# Side-chain swaps in a nanobody against a Tox-SHH domain

How can a binder cover an exposed tryptophan and its nonpolar neighbors when they lie among positively charged arginines and lysines? That is the problem posed by this largely helical site on the Tox-SHH domain-containing protein of Paenibacillus popilliae.

Target sequence: MDFTYRRLDEKENKQGNVKGGSFKEVNASKGQNEVGHHIAQNAYNKRNGISRNDGPAVLMSKYDHSMTRTFAGKGKASMRADDALRLNGRQRMAKDVWDVRKHFGRNYNEGLRQAVRYGQQVYKKIK

Starting nanobody: QVQLVESGGGLVQAGGSLRLSCAASGFTFRLAAIAWYRQAPGKEREWVAAIFTDDGGTRYADSVKGRFTISRDNAKNTVYLQMNSLKPEDTAVYYCNVETMGVDLFTDEYWGQGTQVTVSA

Backbone model:
């Protein structure tokens, strides 16, 4: 899988393919080939009493979502790694944000900022 | 304050080698992407290579794959670009760039002043 570092592509992202907040809001705004991507992952949120709909999320293409560290079968390994490091919700959110940034550069920056602002409030309540 | 200082540029014959260094100071190791860019006269600045501090992963532009190697010395907080089999078209000012995540997960970006590489035929 080719990773393309796209510092020069930042302007392409500002026109609205990125949105973030609660999964409920993001999911309601998605287009046909888009999905809400949880940051931190839904399994962690549920363990801590945060519903799928209330979990912080960023709007993402289905293809890009499939490349993330928490997608499908990779989610269990990511949970174990984060548990071994004893990461709290904000720290897990930070790792998942960096994962998106590593894969897709600045493409999701606006949505990530929105999701992080929301998620900081959510994760204050549990730790 | 973050500073990036490039060194190692110079004049070299085609087929030769140079090693560029980017010494970073003023930041603690965090999640960062450290990259080399280059700009030839009259052309747009182009990305060359990158290394990620969290896992050491590297990426290269197609034009330099197999010839250039990016590496990092964590103890010296320095990133290197080993440039082998140099061609006249590699002639450019080479810039070090750091993108890192701040405390609020905002991206902070820093550039060095550049070092000239000239490859003669």
């Amino acid at each position: 899988m080719d990773f393309t570092y796209r510092r020069l592509d930042e302007k392409e992202n500002k026109q609205g393919n990125v949105k973030g907040g609660s999964f409920k809001e993001v999911n309601a705004s998605k287009g046909q080939n888009e999905v809400g991507h949880h940051i931190a992952q839904n399994a962690y949120n549920k363990r801590n009493g945060i519903s799928r709909n209330d979990g912080p999320a960023v709007l993402m293409s289905k293809y890009d979502h499939s490349m993330t560290r928490t997608f499908a079968g990779k989610g269990k390994a990511s949970m174990r790694a984060d548990d071994a490091l004893r990461l709290n919700g904000r720290q897990r959110m930070a790792k998942d944000v960096w994962d998106v940034r590593k894969h897709f550069g600045r493409n999701y920056n606006e949505g990530l900022r929105q999701a992080v602002r929301y998620g900081q409030q959510v994760y204050k309540k549990i730790k | 304050q973050v500073q990036l200082v490039e060194s190692g540029g110079g004049l070299v014959q085609a087929g030769g080698s140079l090693r560029l260094s980017c010494a970073a100071s003023g930041f603690t190791f965090r999640l960062a992407a450290i990259a080399w860019y280059r700009q030839a006269p009259g052309k747009e600045r182009e990305w060359v290579a990158a290394i990620f501090t969290d896992d050491g992963g590297t990426r290269y532009a197609d034009s330099v794959k197999g010839r250039f190697t990016i590496s990092r010395d964590n103890a010296k907080n320095t990133v290197y670009l080993q440039m082998n089999s140099l061609k006249p078209e590699d002639t450019a000012v080479y810039y070090c760039n750091v993108e890192t995540m701040g405390v609020d997960l905002f991206t902070d970006e820093y550039w060095g002043q550049g070092t000239q590489v000239t490859v003669s035929a």

All structures and binding changes here are computed predictions, not laboratory measurements. Each variant is compared with the incumbent, the best design so far. Numbering is sequential along each chain and follows no antibody scheme.

1. Does swapping alanine 33 to tyrosine and phenylalanine 52 to glutamine improve binding, or is it a liability? It is a predicted liability. In the incumbent, Ala33 in CDR1 rests against target Trp98, and Phe52 in CDR2 against target Phe3 and Lys102. The variant has no reliable pose, so crowding and lost aromatic packing are only possible explanations.

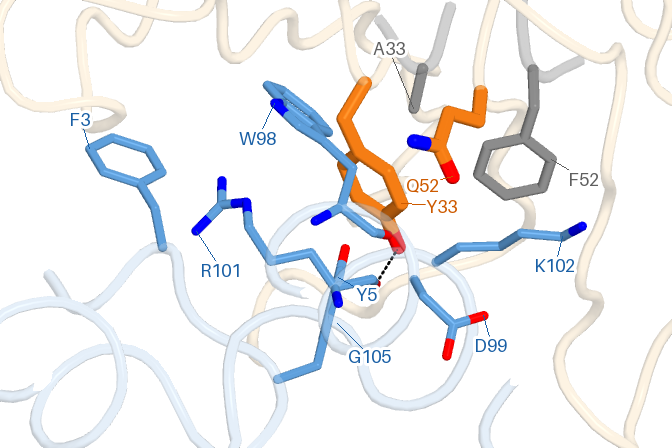
Alanine 33 to tyrosine and phenylalanine 52 to glutamine, with old side chains gray, new ones orange, and target residues including Phe3, Trp98 and Lys102 blue. The close-ups each come from a single predicted structure, whose polar contacts are dashed; the discussion ignores those that don't recur across predictions.

2. True or false: a variant with glutamate 99 to valine and glutamate 109 to tyrosine binds about as well as the incumbent? False; it is predicted to bind worse. In CDR3, Glu99 forms salt bridges with target Arg101 and Arg106, while Glu109 grazes the latter. The variant cannot be placed confidently, plausibly because it loses negative charge facing these arginines.

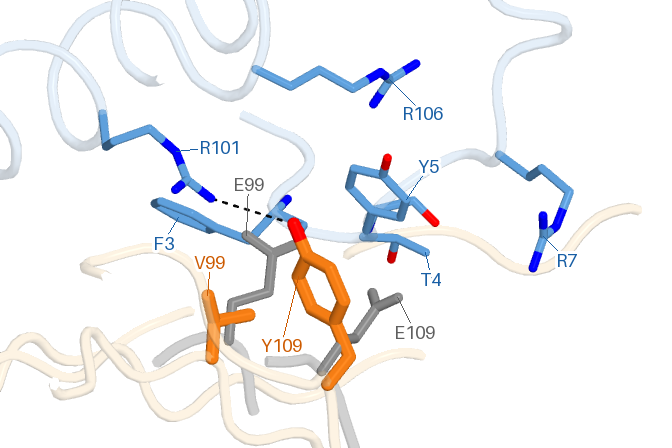
Glutamate 99 to valine and glutamate 109 to tyrosine, with target Arg101 and Arg106.

3. Do alanine 33 to leucine and asparagine 97 to histidine improve or worsen binding? They worsen predicted binding. Ala33 contacts target Trp98, whereas Asn97 in CDR3 has no steady partner. No dependable pose emerges to show which swap matters.

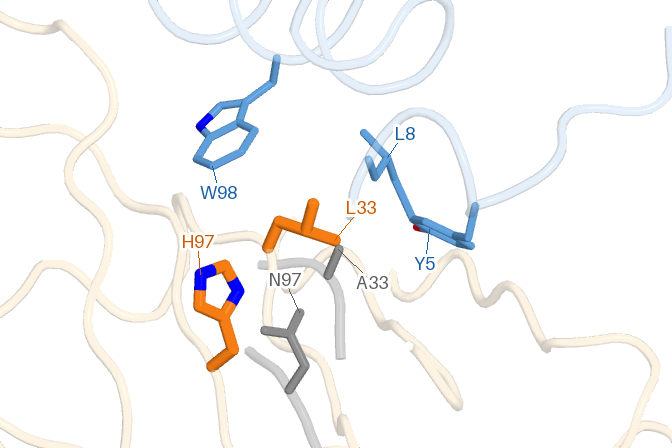
Alanine 33 to leucine and asparagine 97 to histidine, with target Tyr5, Leu8 and Trp98.

4. What is the predicted effect of aspartate 54 to glutamate with threonine 107 to asparagine? Negative. Asp54 in CDR2 hydrogen-bonds to target Trp98 and pairs with Lys102, and Thr107 in CDR3 hydrogen-bonds to target Arg101. Both swaps keep polarity but change reach, which may explain why the variant finds no settled position.

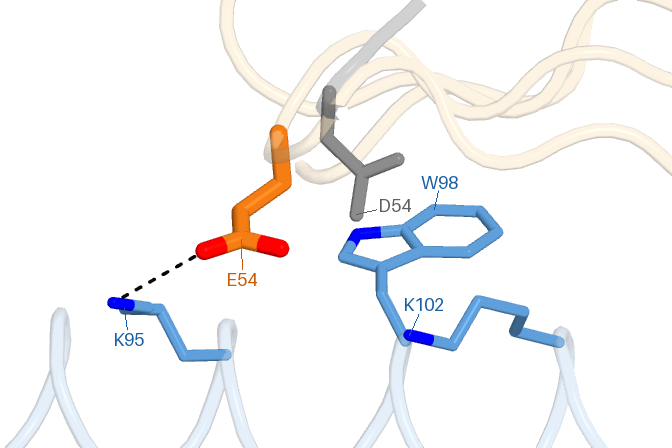
Aspartate 54 to glutamate, with target Lys95, Trp98 and Lys102.

5. What consequence does alanine 33 to phenylalanine with aspartate 54 to glutamate have? Modelled binding becomes weaker. Both original residues contact target Trp98, and the variant's placement is uncertain. A new ring and a longer acid may disturb the fit around that tryptophan.

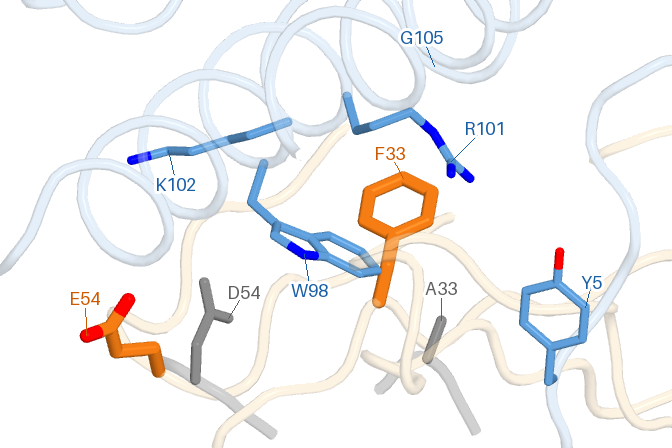
Alanine 33 to phenylalanine and aspartate 54 to glutamate, with target Trp98, Arg101 and Lys102.

6. Is aspartate 55 to glycine with phenylalanine 106 to valine an improvement or a liability? A liability, by prediction. The swaps remove a CDR2 acid paired with target Lys102 and a CDR3 ring lying against target Arg113. Either loss could account for the lack of a reliable pose.

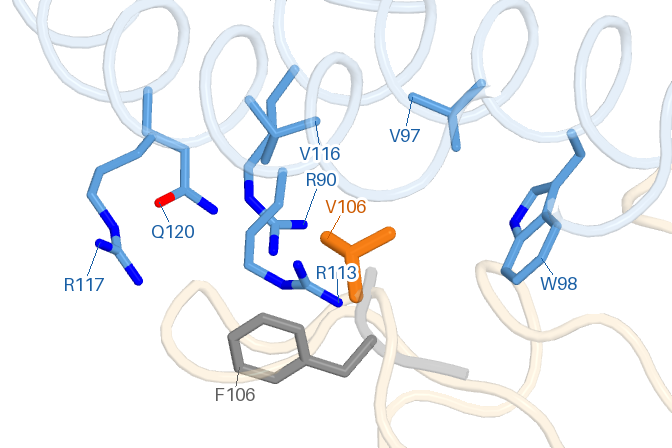
Phenylalanine 106 to valine, with target Arg113, Val116 and Gln120.

7. True or false: aspartate 54 to alanine with asparagine 97 to glutamate leaves binding about the same? False; computed binding is worse. Alanine cannot make Asp54's polar bonds to target Trp98 and Lys102, and the new acid occupies a position that had no steady contact. The variant has no trustworthy pose, and the starting design remains the incumbent.

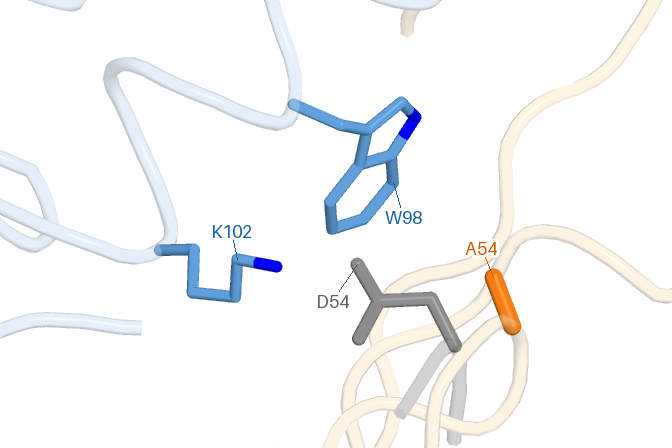
Aspartate 54 to alanine, with target Trp98 and Lys102.

8. Do leucine 31 to phenylalanine and alanine 32 to serine improve or worsen binding? They improve predicted binding, and both CDR1 swaps are carried forward. Leu31 lay against target Trp98, while Phe31 also reaches Ala94 and Lys95, suggesting that a broad ring covers this helix better. Ser32, like the alanine, only brushes Trp98. As the pose shifts, binder Asp54 gains packing on Trp98 and binder Leu105 leaves Ala94.

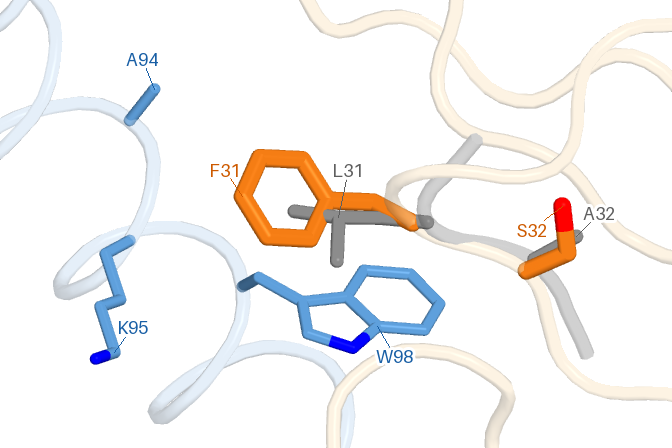
Leucine 31 to phenylalanine and alanine 32 to serine, with target Ala94, Lys95 and Trp98.

9. What is the modelled effect of serine 32 to tyrosine with aspartate 55 to glutamate? Strongly negative. Ser32 sits at the edge of target Trp98, and Asp55 pairs with target Lys102. Tyrosine may not fit, or the longer acid may misplace its charge, but there is no dependable pose to decide.

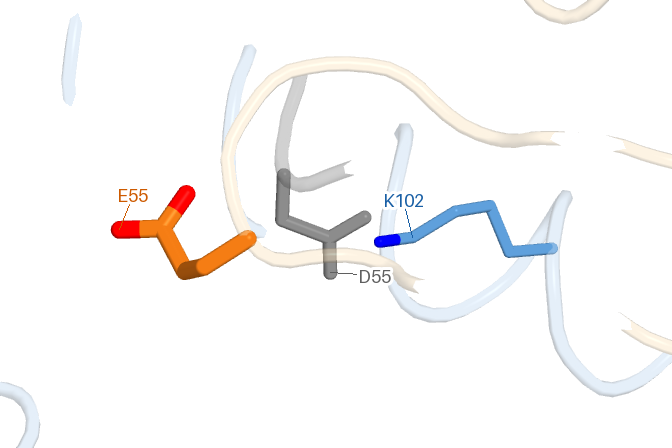
Aspartate 55 to glutamate near target Lys102, with the variant laid onto the earlier design's pose.

10. What follows from swapping phenylalanine 31 to leucine and serine 32 to tyrosine? Predicted binding becomes much weaker. The ring covering target Ala94, Lys95 and Trp98 is gone, and the variant cannot be placed reliably. It differs from the starting design only by Tyr32, which points to trouble with a large ring at this marginal contact.

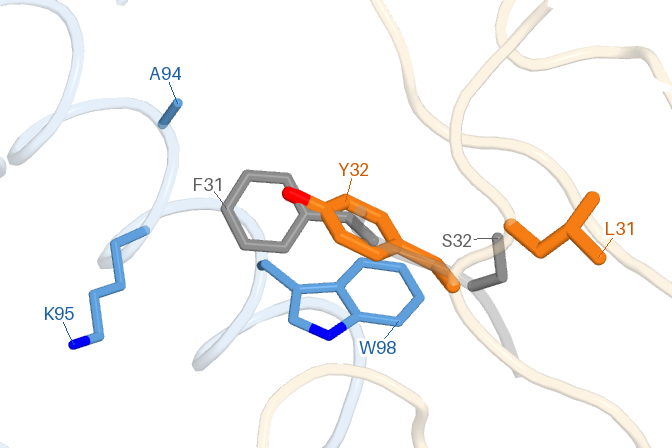
Phenylalanine 31 to leucine and serine 32 to tyrosine, laid onto the earlier design's pose beside target Ala94, Lys95 and Trp98.

11. Does phenylalanine 106 to glycine with glutamate 109 to threonine improve binding, or is it a liability? Neither; it is predicted to be about neutral, so the incumbent stays. Neither original residue has a steady contact in this incumbent, which may explain the tolerance. In a shifted pose, Gly106 skims target Arg101, Thr109 skims target Arg106, and binder Leu105 regains target Ala94.

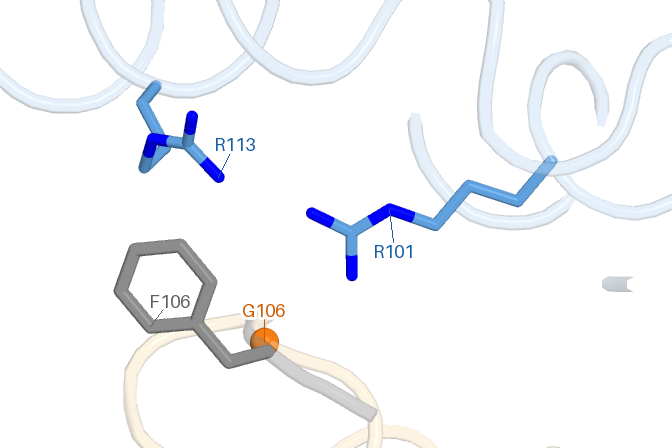
Phenylalanine 106 to glycine, with target Arg101 and Arg113.

12. True or false: a variant with alanine 33 to arginine and threonine 107 to phenylalanine roughly matches the incumbent? False; it is predicted to bind far better, and both swaps are kept. Thr107's hydrogen bond to target Arg101 gives way to a ring against Val97, Trp98 and Arg101, plausibly burying more nonpolar surface. Arg33, like Ala33 just before it, only grazes Trp98, though its contribution cannot be separated. The pose shifts, bringing binder Phe52 onto Trp98, and binder Leu105 and the Val103 backbone to target Arg90.

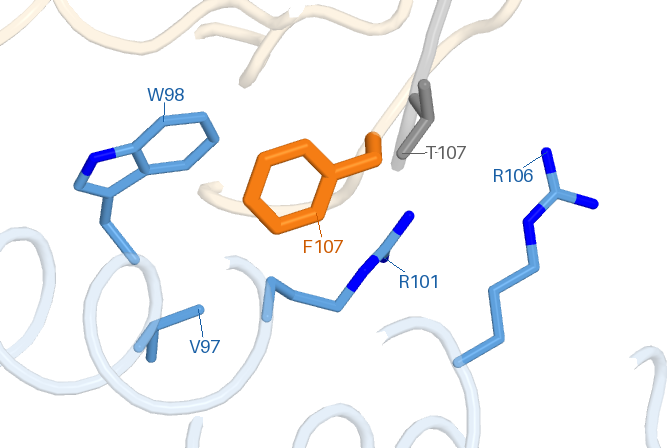
Threonine 107 to phenylalanine, with target Val97, Trp98 and Arg101.

13. Do phenylalanine 31 to aspartate and phenylalanine 106 to asparagine improve or worsen binding? They greatly worsen it in the prediction. Phe31 covers target Ala94, Lys95 and Trp98, and Phe106 now lies against target Arg113 and Val116. Small polar groups probably cannot replace that packing, and no convincing pose results.

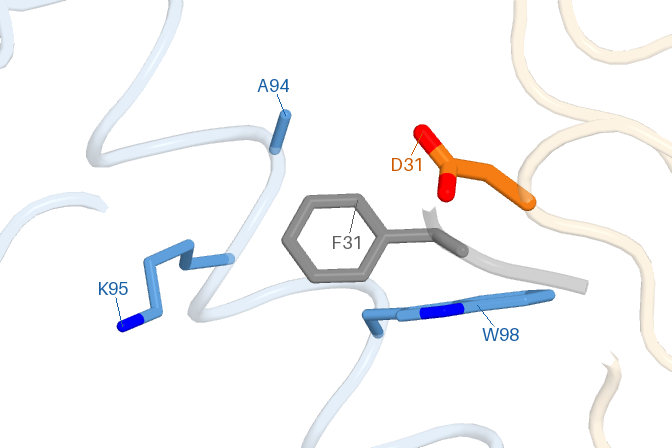
Phenylalanine 31 to aspartate, with target Ala94, Lys95 and Trp98.

14. What is the computed effect of phenylalanine 31 to leucine with arginine 33 to proline? Strongly negative. The pose shifts, and Leu31 meets target Gln91 instead of Ala94, Lys95 and Trp98. Pro33 settles on Trp98, and binder Ala50 and Phe52 reach target Phe3, but Phe52 and Asp54 lose their hold on Trp98. Binder Arg59 also approaches target Lys102, where like charges may repel.

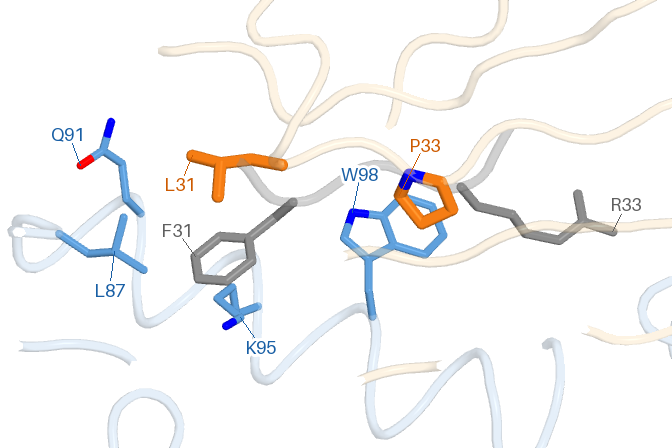
Phenylalanine 31 to leucine and arginine 33 to proline near target Gln91, Lys95 and Trp98, with the old binder laid onto the new pose.

15. What consequence does serine 32 to tyrosine with phenylalanine 107 to tyrosine have? Binding is expected to become much weaker. Tyr107 adds a hydroxyl to the ring facing target Val97, Trp98 and Arg101, which could be costly to bury. However, every variant with Tyr32, including this one, lacks a reliable pose, so the hydroxyl may not be responsible.

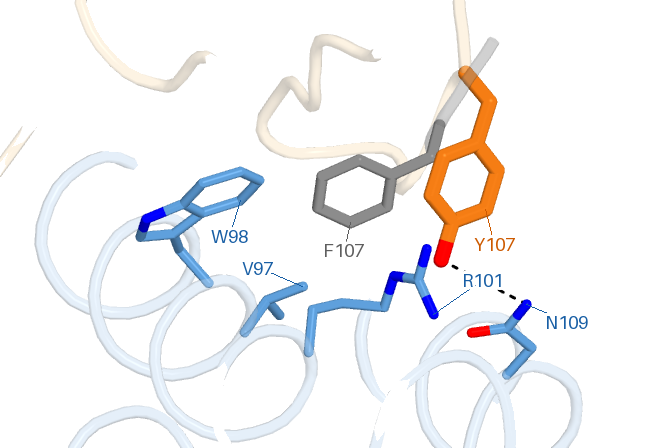
Phenylalanine 107 to tyrosine, with target Val97, Trp98, Arg101 and Asn109.

16. Is arginine 33 to tyrosine with leucine 105 to phenylalanine an improvement or a liability? A large predicted liability. Tyr33 reaches target Phe3, where Arg33 only brushed Trp98. In CDR3, Phe105 keeps leucine's contacts with target Met93, Ala94 and Val116 but trades Arg90 for Val97. Binder Phe31, Phe52 and Phe106 lose target Ala94, Trp98 and Val116, respectively, suggesting that the added rings disrupt existing packing.

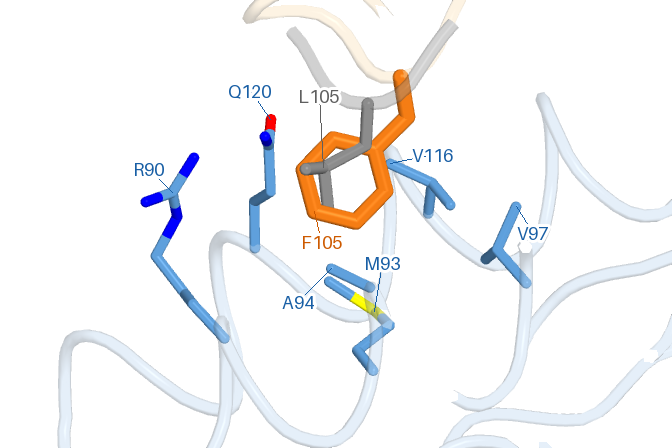
Leucine 105 to phenylalanine, with target Arg90, Met93, Ala94, Val97 and Val116.

17. True or false: phenylalanine 52 to glutamine with phenylalanine 107 to tryptophan leaves binding about equal? False; modelled binding is far worse. Trp107 keeps target Val97 and Arg101 and adds Leu8, Asn109, Leu112 and Arg113, the last with a backbone hydrogen bond. Gln52 retains target Lys102. Yet in the shifted pose both positions leave target Trp98, as does binder Asp54's hydrogen bond, and the new contacts apparently do not compensate.

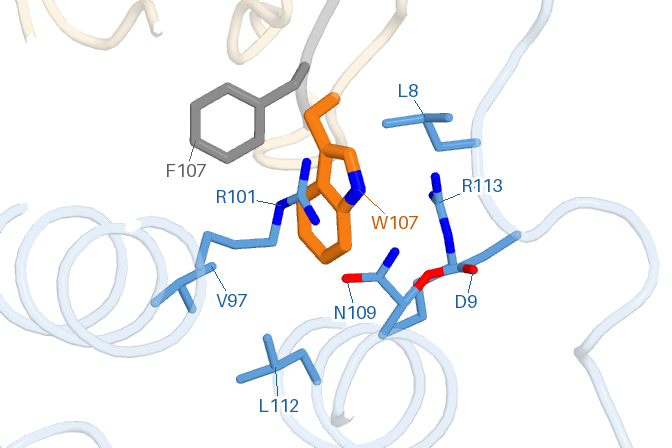
Phenylalanine 107 to tryptophan, with target Leu8, Val97, Arg101, Leu112 and Arg113.

18. Do glycine 57 to threonine and valine 103 to proline improve or worsen binding? They improve predicted binding, and both are kept. Thr57 in CDR2 lightly touches target Lys102, where glycine had no steady contact. Pro103 preserves valine's backbone hydrogen bond to target Arg90 and may stiffen CDR3. These local contacts explain little, but the pose shifts so that binder Asp104 pairs with target Arg7, and binder Asp108 packs against and hydrogen-bonds to target Tyr5.

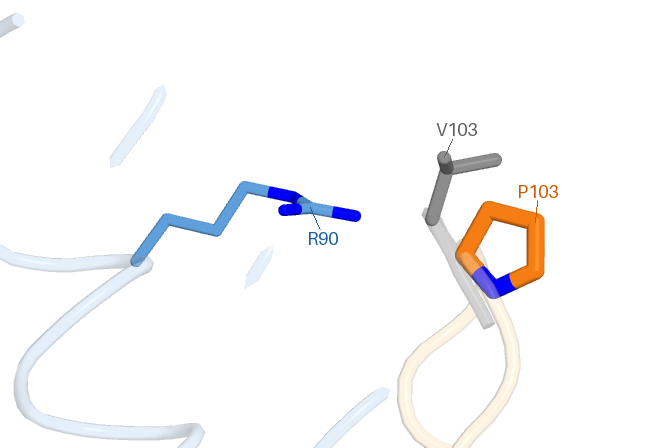
Valine 103 to proline, with target Arg90.

The best design overall is variant 18, which carries Phe31, Ser32, Arg33, Thr57, Pro103 and Phe107. Its modelled interface is confident, and it is predicted to bind far better than the start.

Final sequence: QVQLVESGGGLVQAGGSLRLSCAASGFTFRFSRIAWYRQAPGKEREWVAAIFTDDGTTRYADSVKGRFTISRDNAKNTVYLQMNSLKPEDTAVYYCNVETMGPDLFFDEYWGQGTQVTVSA

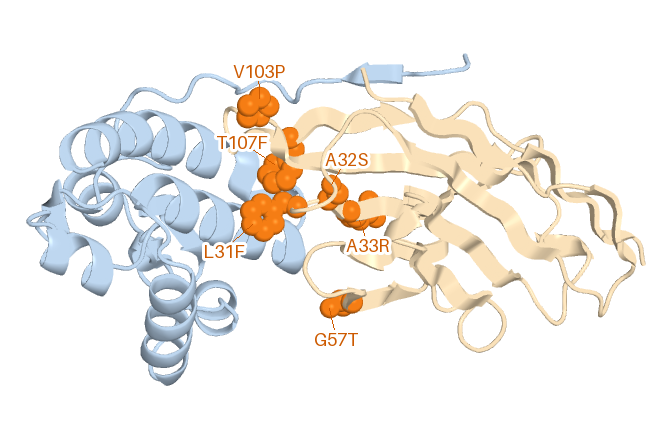
The final complex, with the target pale blue, the binder pale orange, and side chains that differ from the start as orange spheres.

The predictions favor a binder that surrounds target Trp98 and its helix with nonpolar side chains: phenylalanines at 31, 52 and 107, plus Met101. Binder Leu105 and Phe106 extend this cover to target Val116, although Phe106 appears dispensable in an earlier pose.

Around that core, they favor acids facing the target's positive charges: Asp54 and Asp55 for Lys102, Glu99 for Arg101 and Arg106, Asp104 and Asp108 for Arg7, and Glu109 for Arg6 and Arg106. Backbone hydrogen bonds join binder Pro103 to target Arg90, and binder Glu109 and Trp111 to the target strand at Arg6 and Thr4.

Because the swaps come in pairs, most advice on single positions is inference. The predictions disfavor tyrosine at 32, removing or lengthening the CDR2 acids, and replacing core rings with small polar groups. Above all, they disfavor gaining contacts elsewhere at the expense of those with target Trp98.